Substitutions in a minibinder against CcmA

A lone tyrosine, lying on the same stretch of strand as a glutamate and a methionine, marked the binding site on cell shape determination protein CcmA from a Gammaproteobacteria bacterium. Its partner was a 72-residue minibinder. All structures and binding effects here were inferred by computation, and none was observed experimentally.

Target sequence, possibly a single domain: MIGRGKKTRTARVDTVIGKTTSITGDLNFDGSLHVEGTIVGNVKSSSDENSTLVLDEDGMIEGEIDVANIIINGTVLGNIHSRGHAELMAKARIKGTVYYNLIEMAVGSEVNGNLVHSQEEQLGSVEYLDTGSNSETKS

Starting binder: SEYVHNLRLHAAGPIQEVDFDGEIIRLDEDYKLESVRLYAKGDTPIIEVIVRDKDGKKKSIIFEKEPPKKLQ

The two are predicted to dock like this:
Amino acid sequence: MIGRGKKTRTARVDTVIGKTTSITGDLNFDGSLHVEGTIVGNVKSSSDENSTLVLDEDGMIEGEIDVANIIINGTVLGNIHSRGHAELMAKARIKGTVYYNLIEMAVGSEVNGNLVHSQEEQLGSVEYLDTGSNSETKS
Amino acid sequence: SEYVHNLRLHAAGPIQEVDFDGEIIRLDEDYKLESVRLYAKGDTPIIEVIVRDKDGKKKSIIFEKEPPKKLQ
Repeated sequence: MIGRGKKTRTARVDTVIGKTTSITGDLNFDGSLHVEGTIVGNVKSSSDENSTLVLDEDGMIEGEIDVANIIINGTVLGNIHSRGHAELMAKARIKGTVYYNLIEMAVGSEVNGNLVHSQEEQLGSVEYLDTGSNSETKS
Repeated sequence: SEYVHNLRLHAAGPIQEVDFDGEIIRLDEDYKLESVRLYAKGDTPIIEVIVRDKDGKKKSIIFEKEPPKKLQ
């Protein structure tokens, strides 16, 4: 019996923009978008926490990215908003600000700009009760 | 709350360091730096340094920081 564990890497790809393809204009997508070519415009997923953008090492996006989960191994000129998981792989080159909830940066990746941690649940009813549970009650 | 910072990872030969806002975390020579994961646990910023030991086994070294000052 093969011991196949769960895979965390995307095995499903809904949309592929190939290496020789260039798009000028904004792109909206659902699910998983893989970019090996060039986009000059904004890239936004229309929905949920599972949408994922994968930017290949040959890919380039010039514009604003607003996608829950990202895996970047290519070039971004512009700002990134990722409220889920952001992963910058070794060949990632970003010029702009990355707004993230959780970001993983591999050795080799570069961000020429700022990283901004933004945790929306912290603004609402962040676990103040959980914080109280962790703080010792004085006594 | 939002918090602004810079992160750079340096791994050139024997030198392996994580530069977080100018604060340098230098790794023991027995480890090989692979990546750094940044996130928050409640209000506490977490820097998780992901390394491989001399046996190739993946390990995490976790640093908890005081929340930085909020920027406008």

That tyrosine was Y100, and the starting model placed binder H5 within hydrogen-bonding reach of it. The binder's first strand paired with the target through backbone hydrogen bonds from Y3 to target H117 and from H5 to target L115. Its fifth strand did likewise, with E34, V36 and L38 bonded to target V107, M105 and I103, respectively. From the second strand, L7, L9 and A11 covered the target's M105 to V107 stretch.

A script chose the substitutions, and each candidate was built from and compared with the incumbent, the best design so far. Substituted positions always belonged to the binder.

1. R37K/Y39Q changed two fifth-strand residues that lay against target L102, with R37 also forming a salt bridge to target E104. Applied to this binder, the pair was predicted to be detrimental to binding. Both replacements still met L102, and binder A40 gained contact with target H117, but K37 touched E104 without the salt bridge. The shorter lysine may have placed its charge less well, though Y39Q could have contributed.

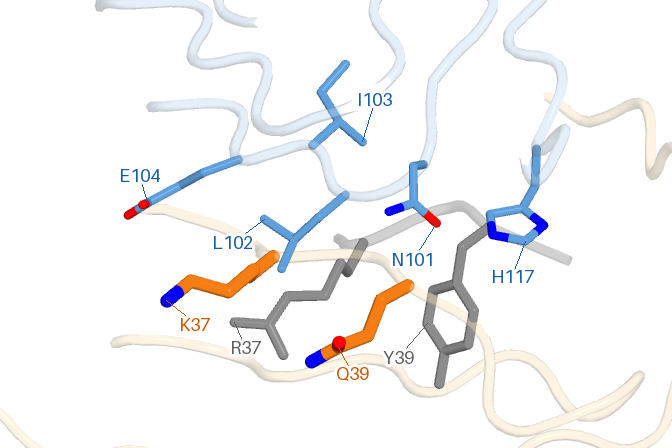
R37K/Y39Q near target L102, E104 and H117, with old side chains in gray, new ones in orange and target residues in blue. Throughout, dashed lines are the polar contacts of just the one model drawn; some don't hold up in repeat predictions, and the text doesn't count them.

2. N6Y/Q72N altered two loop residues: N6 grazed target G113 and N114, while Q72 had no lasting target contact. The takeaway was that predicted binding improved, and this candidate became the incumbent. Y6 only brushed target L115 and N72 remained uninvolved, so the contacts did not explain the gain.

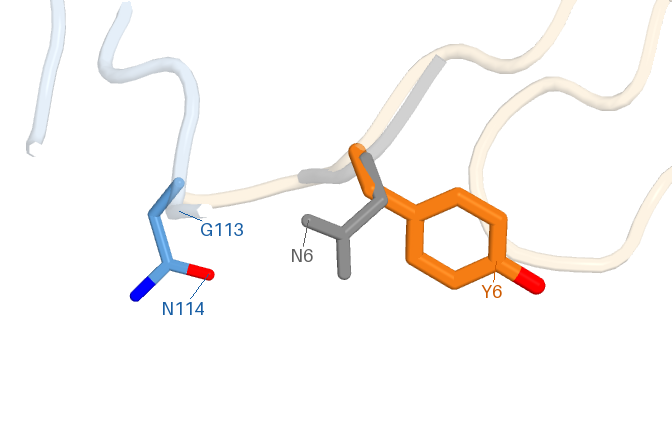
N6Y beside target G113 and N114.

3. Y3W/H5F/L7A replaced the side chains resting on target H117, on Y100 and L115, and on M105, respectively. This sequence was predicted to bind far more loosely. W3 kept the tyrosine's contacts, but F5 traded Y100 and side-chain contact with L115 for H117, and A7 hardly reached M105. Phenylalanine lacks histidine's hydrogen-bonding nitrogens and alanine buries little surface, so either loss could have mattered.

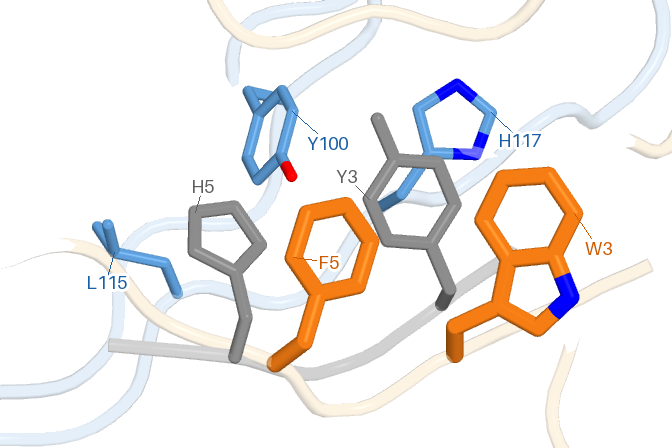
H5F and Y3W with target Y100, L115 and H117.

4. V36M/L71W changed the valine whose backbone paired with target M105, plus a loop leucine with no steady target contact. The pair was predicted to be severely detrimental to binding. No reliable placement of the binder emerged, leaving no contacts to interpret. Losing a compact, strand-favoring valine was one possible cause.

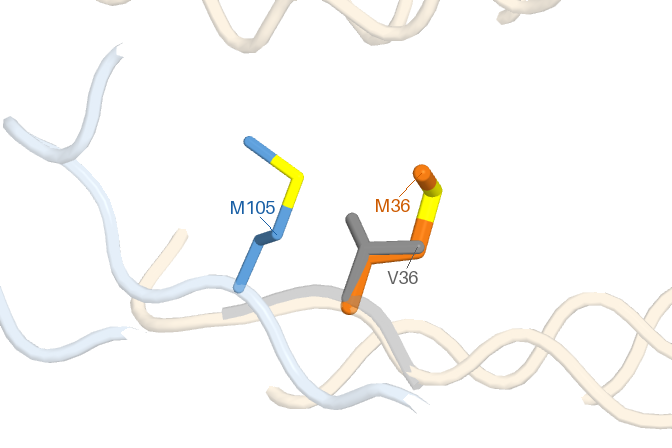
V36M near target M105, with the variant overlaid on the earlier design's pose.

5. V36K/G42T replaced the same partner of target M105 and a loop glycine that skimmed target Q119. Computed binding deteriorated sharply. The binder again could not be placed with confidence. A long, charged side chain may have suited this strand position poorly, or the loop may have needed glycine's flexibility.

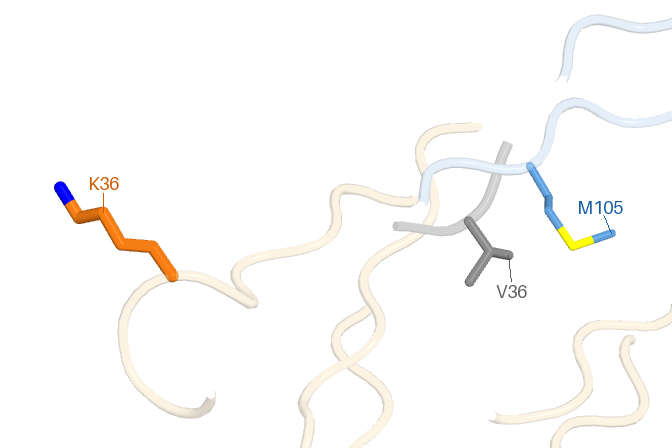
V36K near target M105, superimposed on the earlier design's pose.

6. V36L/Y39W enlarged both the valine paired with target M105 and the tyrosine lying on target L102. The resulting sequence was expected to bind much more loosely. Its docked arrangement was too uncertain to read. Leucine preserved hydrophobicity, hinting that size or shape mattered at position 36, although the bulky tryptophan offered another explanation.

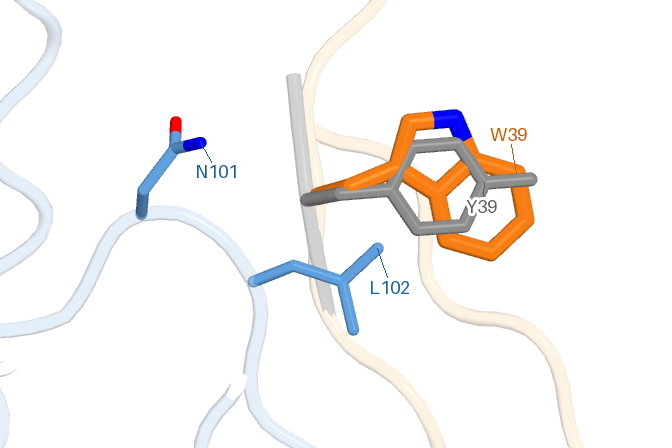
Y39W near target N101 and L102, overlaid on the earlier design's pose.

7. S35A/G42L replaced a serine that hydrogen-bonded to target E104 and touched A106, along with the glycine near target Q119. In this binder, the pair was predicted to be highly detrimental. The binder shifted, A35 made only glancing contacts, and L42 made no steady ones. Removing the hydroxyl plausibly cost a bond that helped align the fifth strand.

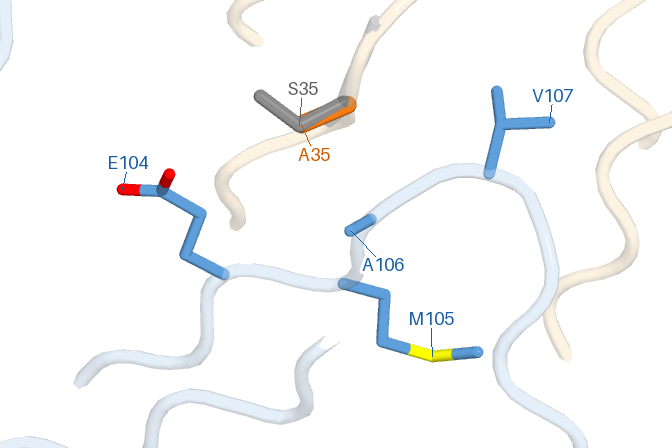
S35A with target E104 through V107, the old binder overlaid on the new pose.

8. H5F/L7A/L9P changed the histidine bonded to target Y100 and two leucines on target M105, of which L9 also met V107. The predicted takeaway was a steep deterioration in binding. P9 preserved the leucine's contacts, whereas F5 kept only its backbone bond and A7 scarcely touched M105. Binder A11 also left V107. The substitutions shared with candidate 3, H5F and L7A, were the likelier causes.

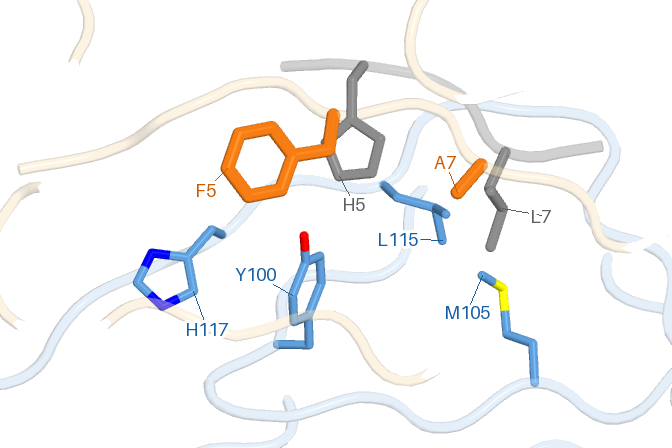
H5F and L7A with target Y100, M105, L115 and H117.

9. Y3L/S35M exchanged the ring against target H117 and the serine bonded to target E104. This sequence was modelled as binding far more loosely. L3 retained only the backbone bond to H117, and M35 leaned on E104 without hydrogen bonding. As in candidate 7, a nonpolar group probably made a poor partner for the carboxylate, and losing the ring may have added to the cost.

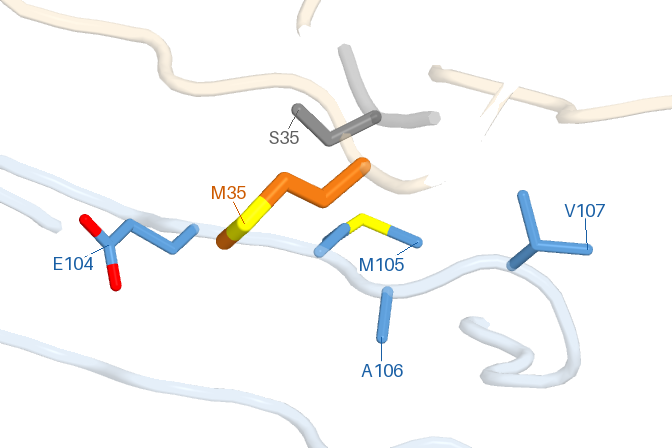
S35M beside target E104, M105, A106 and V107.

10. Y3W/H5F/Y6N changed the partners of target H117 and Y100 and reverted the loop tyrosine that brushed target L115. The combination was predicted to be strongly detrimental to binding. W3 reached target Q119 as well as H117, and N6 grazed G113 and N114 again, but F5 held only its backbone bond. Losing Y100 seemed a likely cause, perhaps compounded by the reversion.

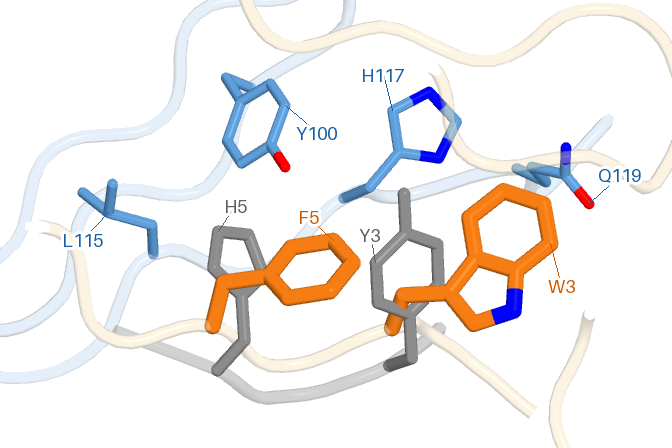
Y3W and H5F with target Y100, L115, H117 and Q119.

11. E2G/H5F/E34L replaced a loop glutamate against target V116 and S118, the histidine on Y100, and a glutamate whose backbone paired with target V107. Predicted binding deteriorated greatly. The binder moved, G2 lost the glutamate's contacts, and F5 met target D130 instead of Y100, while L34 maintained the backbone bond. Weaker anchoring around the first strand could have allowed the movement.

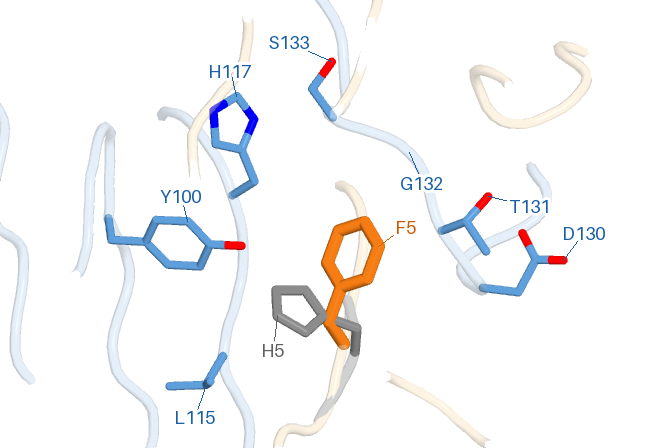
H5F with target Y100, L115, H117 and D130, the old binder overlaid on the new pose.

12. E34S/V36I/A40H altered the backbone partners of target V107 and M105 and an alanine just touching target H117 and Q119. The sequence was predicted to bind much more loosely. The backbone bonds survived, but H40 settled against Y100 and H117, while binder H5 lost its bond to Y100 and its packing there and on L115. The new histidine may have crowded out the existing one, though the other substitutions could not be cleared.

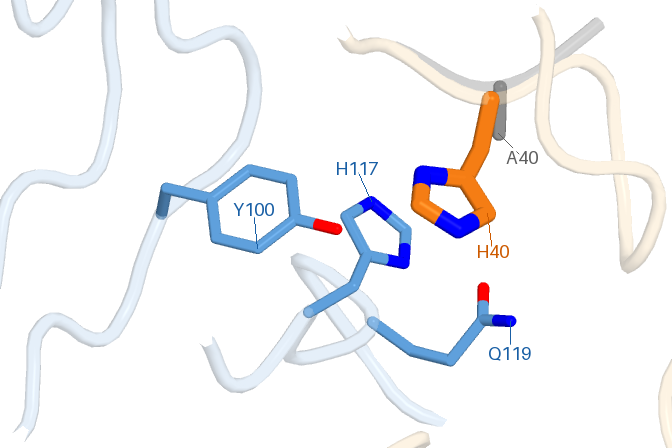
A40H among target Y100, H117 and Q119.

13. Y3W/L9P/E34L changed the ring on target H117, the leucine over target M105 and V107, and the glutamate paired with V107. Applied together, these were predicted to be beneficial for binding, and they joined N6Y/Q72N in the new incumbent. Each replacement kept its predecessor's contacts, while binder A11 and L38 lost packing against target V107 and I103, respectively, so the contacts did not account for the gain. A broader ring and more nonpolar surface near V107 may have helped. All three substitutions had previously appeared alongside H5F, which cast further suspicion on it.

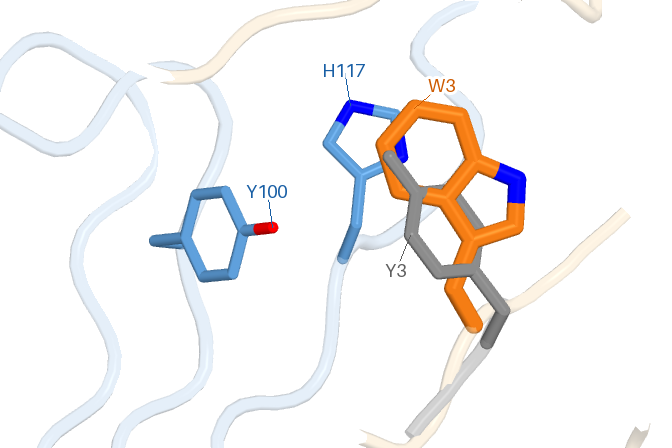
Y3W with target Y100 and H117, the old binder overlaid on the new pose.

14. H5F/K32R replaced the histidine against target Y100 and L115 and a fifth-strand lysine without steady target contact. The takeaway was a large deterioration in computed binding. The binder shifted and F5 retained just the backbone bond to L115. Because R32 also stayed off the target, this was the clearest suggestion that the histidine side chain mattered.

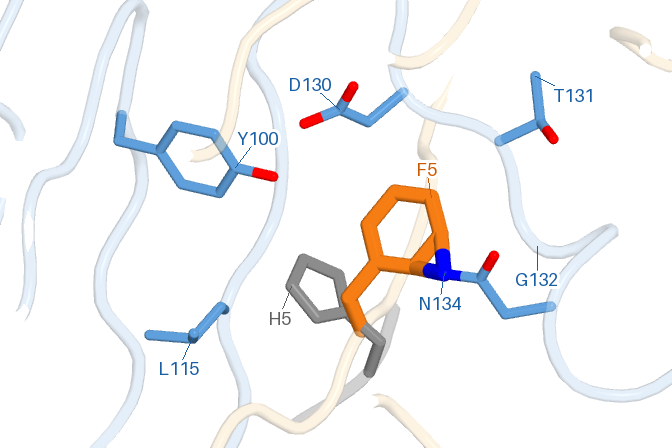
H5F with target Y100, L115 and D130, the old binder superimposed on the new pose.

15. H5F/L7A/K32R changed the partners of target Y100 and M105, together with that uninvolved lysine. This sequence was expected to bind far more loosely. F5 lost Y100, A7 barely reached M105, and R32 found no partner. Binder L38 gained contact with target I103 and M105, and binder A40 with target H117, but this apparently could not compensate.

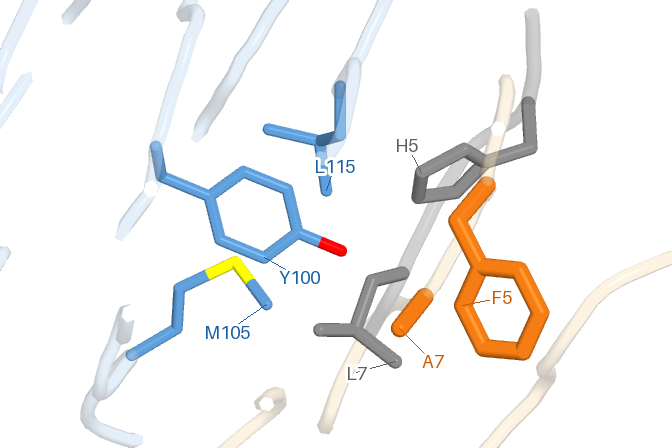
H5F and L7A beside target Y100, M105 and L115.

16. E2G/L7A/I47L trimmed the side chains on target V116 and M105 and altered a sixth-strand residue with no steady target contact. The set was predicted to be detrimental to binding. G2 and A7 made only faint contacts, L47 stayed uninvolved, and the binder moved. Although unchanged, binder H5 lost its hold on Y100, suggesting that nearby packing helped position it.

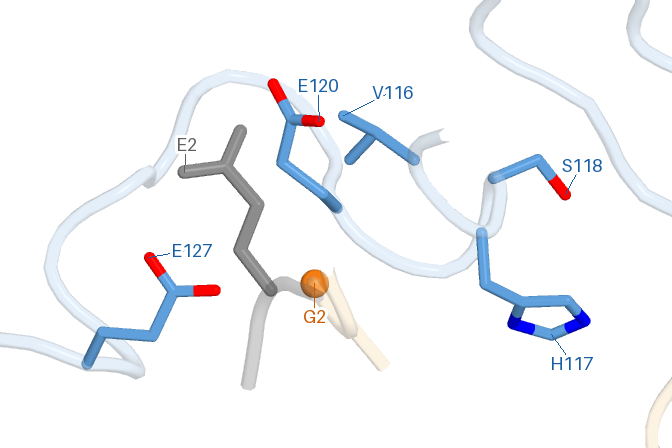
E2G near target V116, H117, S118, E120 and E127.

17. H5F/Y6N replaced the histidine bonded to target Y100 and the neighboring tyrosine that skimmed target L115. Modelled binding deteriorated severely. F5 once more kept only its backbone bond, and N6 lightly touched target G113 and N114. The result echoed candidate 10 and again pointed to the missing Y100 interaction, without separating it from the reversion.

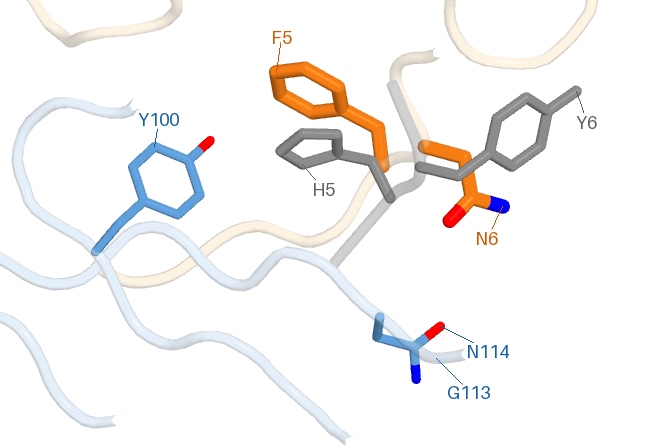
H5F/Y6N with target Y100, G113 and N114, the old binder overlaid on the new pose.

18. H5I/P9F exchanged the histidine on target Y100 and L115 and the proline over target M105 and V107. The sequence was predicted to bind much more loosely. F9 added contact with target A106, and binder L7 and L38 gained packing, but I5 preserved only the backbone bond. Like phenylalanine, isoleucine offered Y100 no side-chain hydrogen bond, and extra hydrophobic contact seemed unable to replace it.

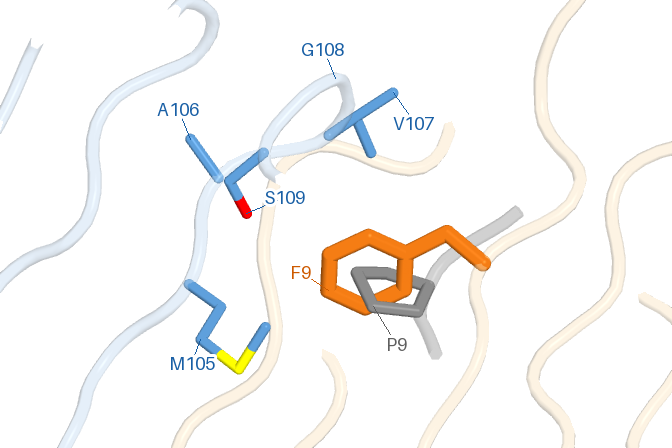
P9F with target M105 through S109, the old binder superimposed on the new pose.

The best design overall was candidate 13, carrying Y3W/N6Y/L9P/E34L/Q72N. It was predicted to bind far better than the starting binder, with a confidently modelled interface.

Final binder: SEWVHYLRPHAAGPIQEVDFDGEIIRLDEDYKLLSVRLYAKGDTPIIEVIVRDKDGKKKSIIFEKEPPKKLN

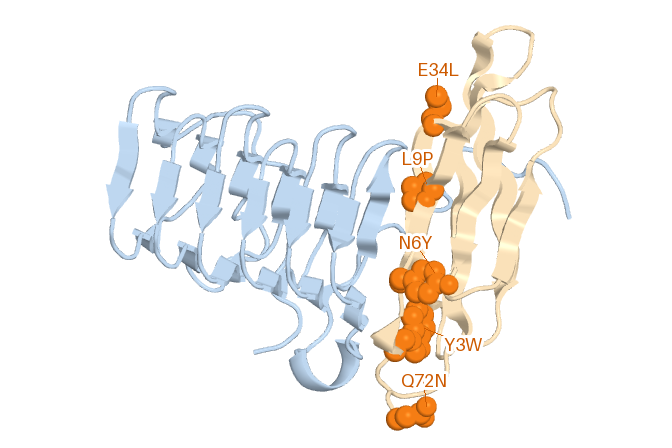
The whole final complex, with the target in pale blue, the binder in pale orange and side chains that differ from the start as orange spheres.

For this target, the predictions favored backbone pairing along two stretches, with binder positions 3 and 5 against target H117 and L115, and positions 34, 36 and 38 against target V107, M105 and I103. The best-supported side-chain preference was histidine at 5, hydrogen-bonded to target Y100. Serine at 35 and arginine at 37 were the favored polar partners for target E104. Around these, the preferred design placed an aromatic ring at 3 on target H117, E2 and V4 on target V116, L7 on target M105, L33 on target V107, L38 on target Y100 and Y39 on target L102. Proline at 9, leucine at 34, tryptophan at 3, tyrosine at 6 and asparagine at 72 arrived in groups, so none earned individual credit.

The predictions disfavored candidates with nonpolar replacements at 5 or 35, trimmed side chains at 2 or 7, larger residues in place of V36, or a histidine at 40 competing for Y100. Those changes also came in combinations, but together they favored keeping the polar contacts to target Y100 and E104 intact before adding hydrophobic surface around them.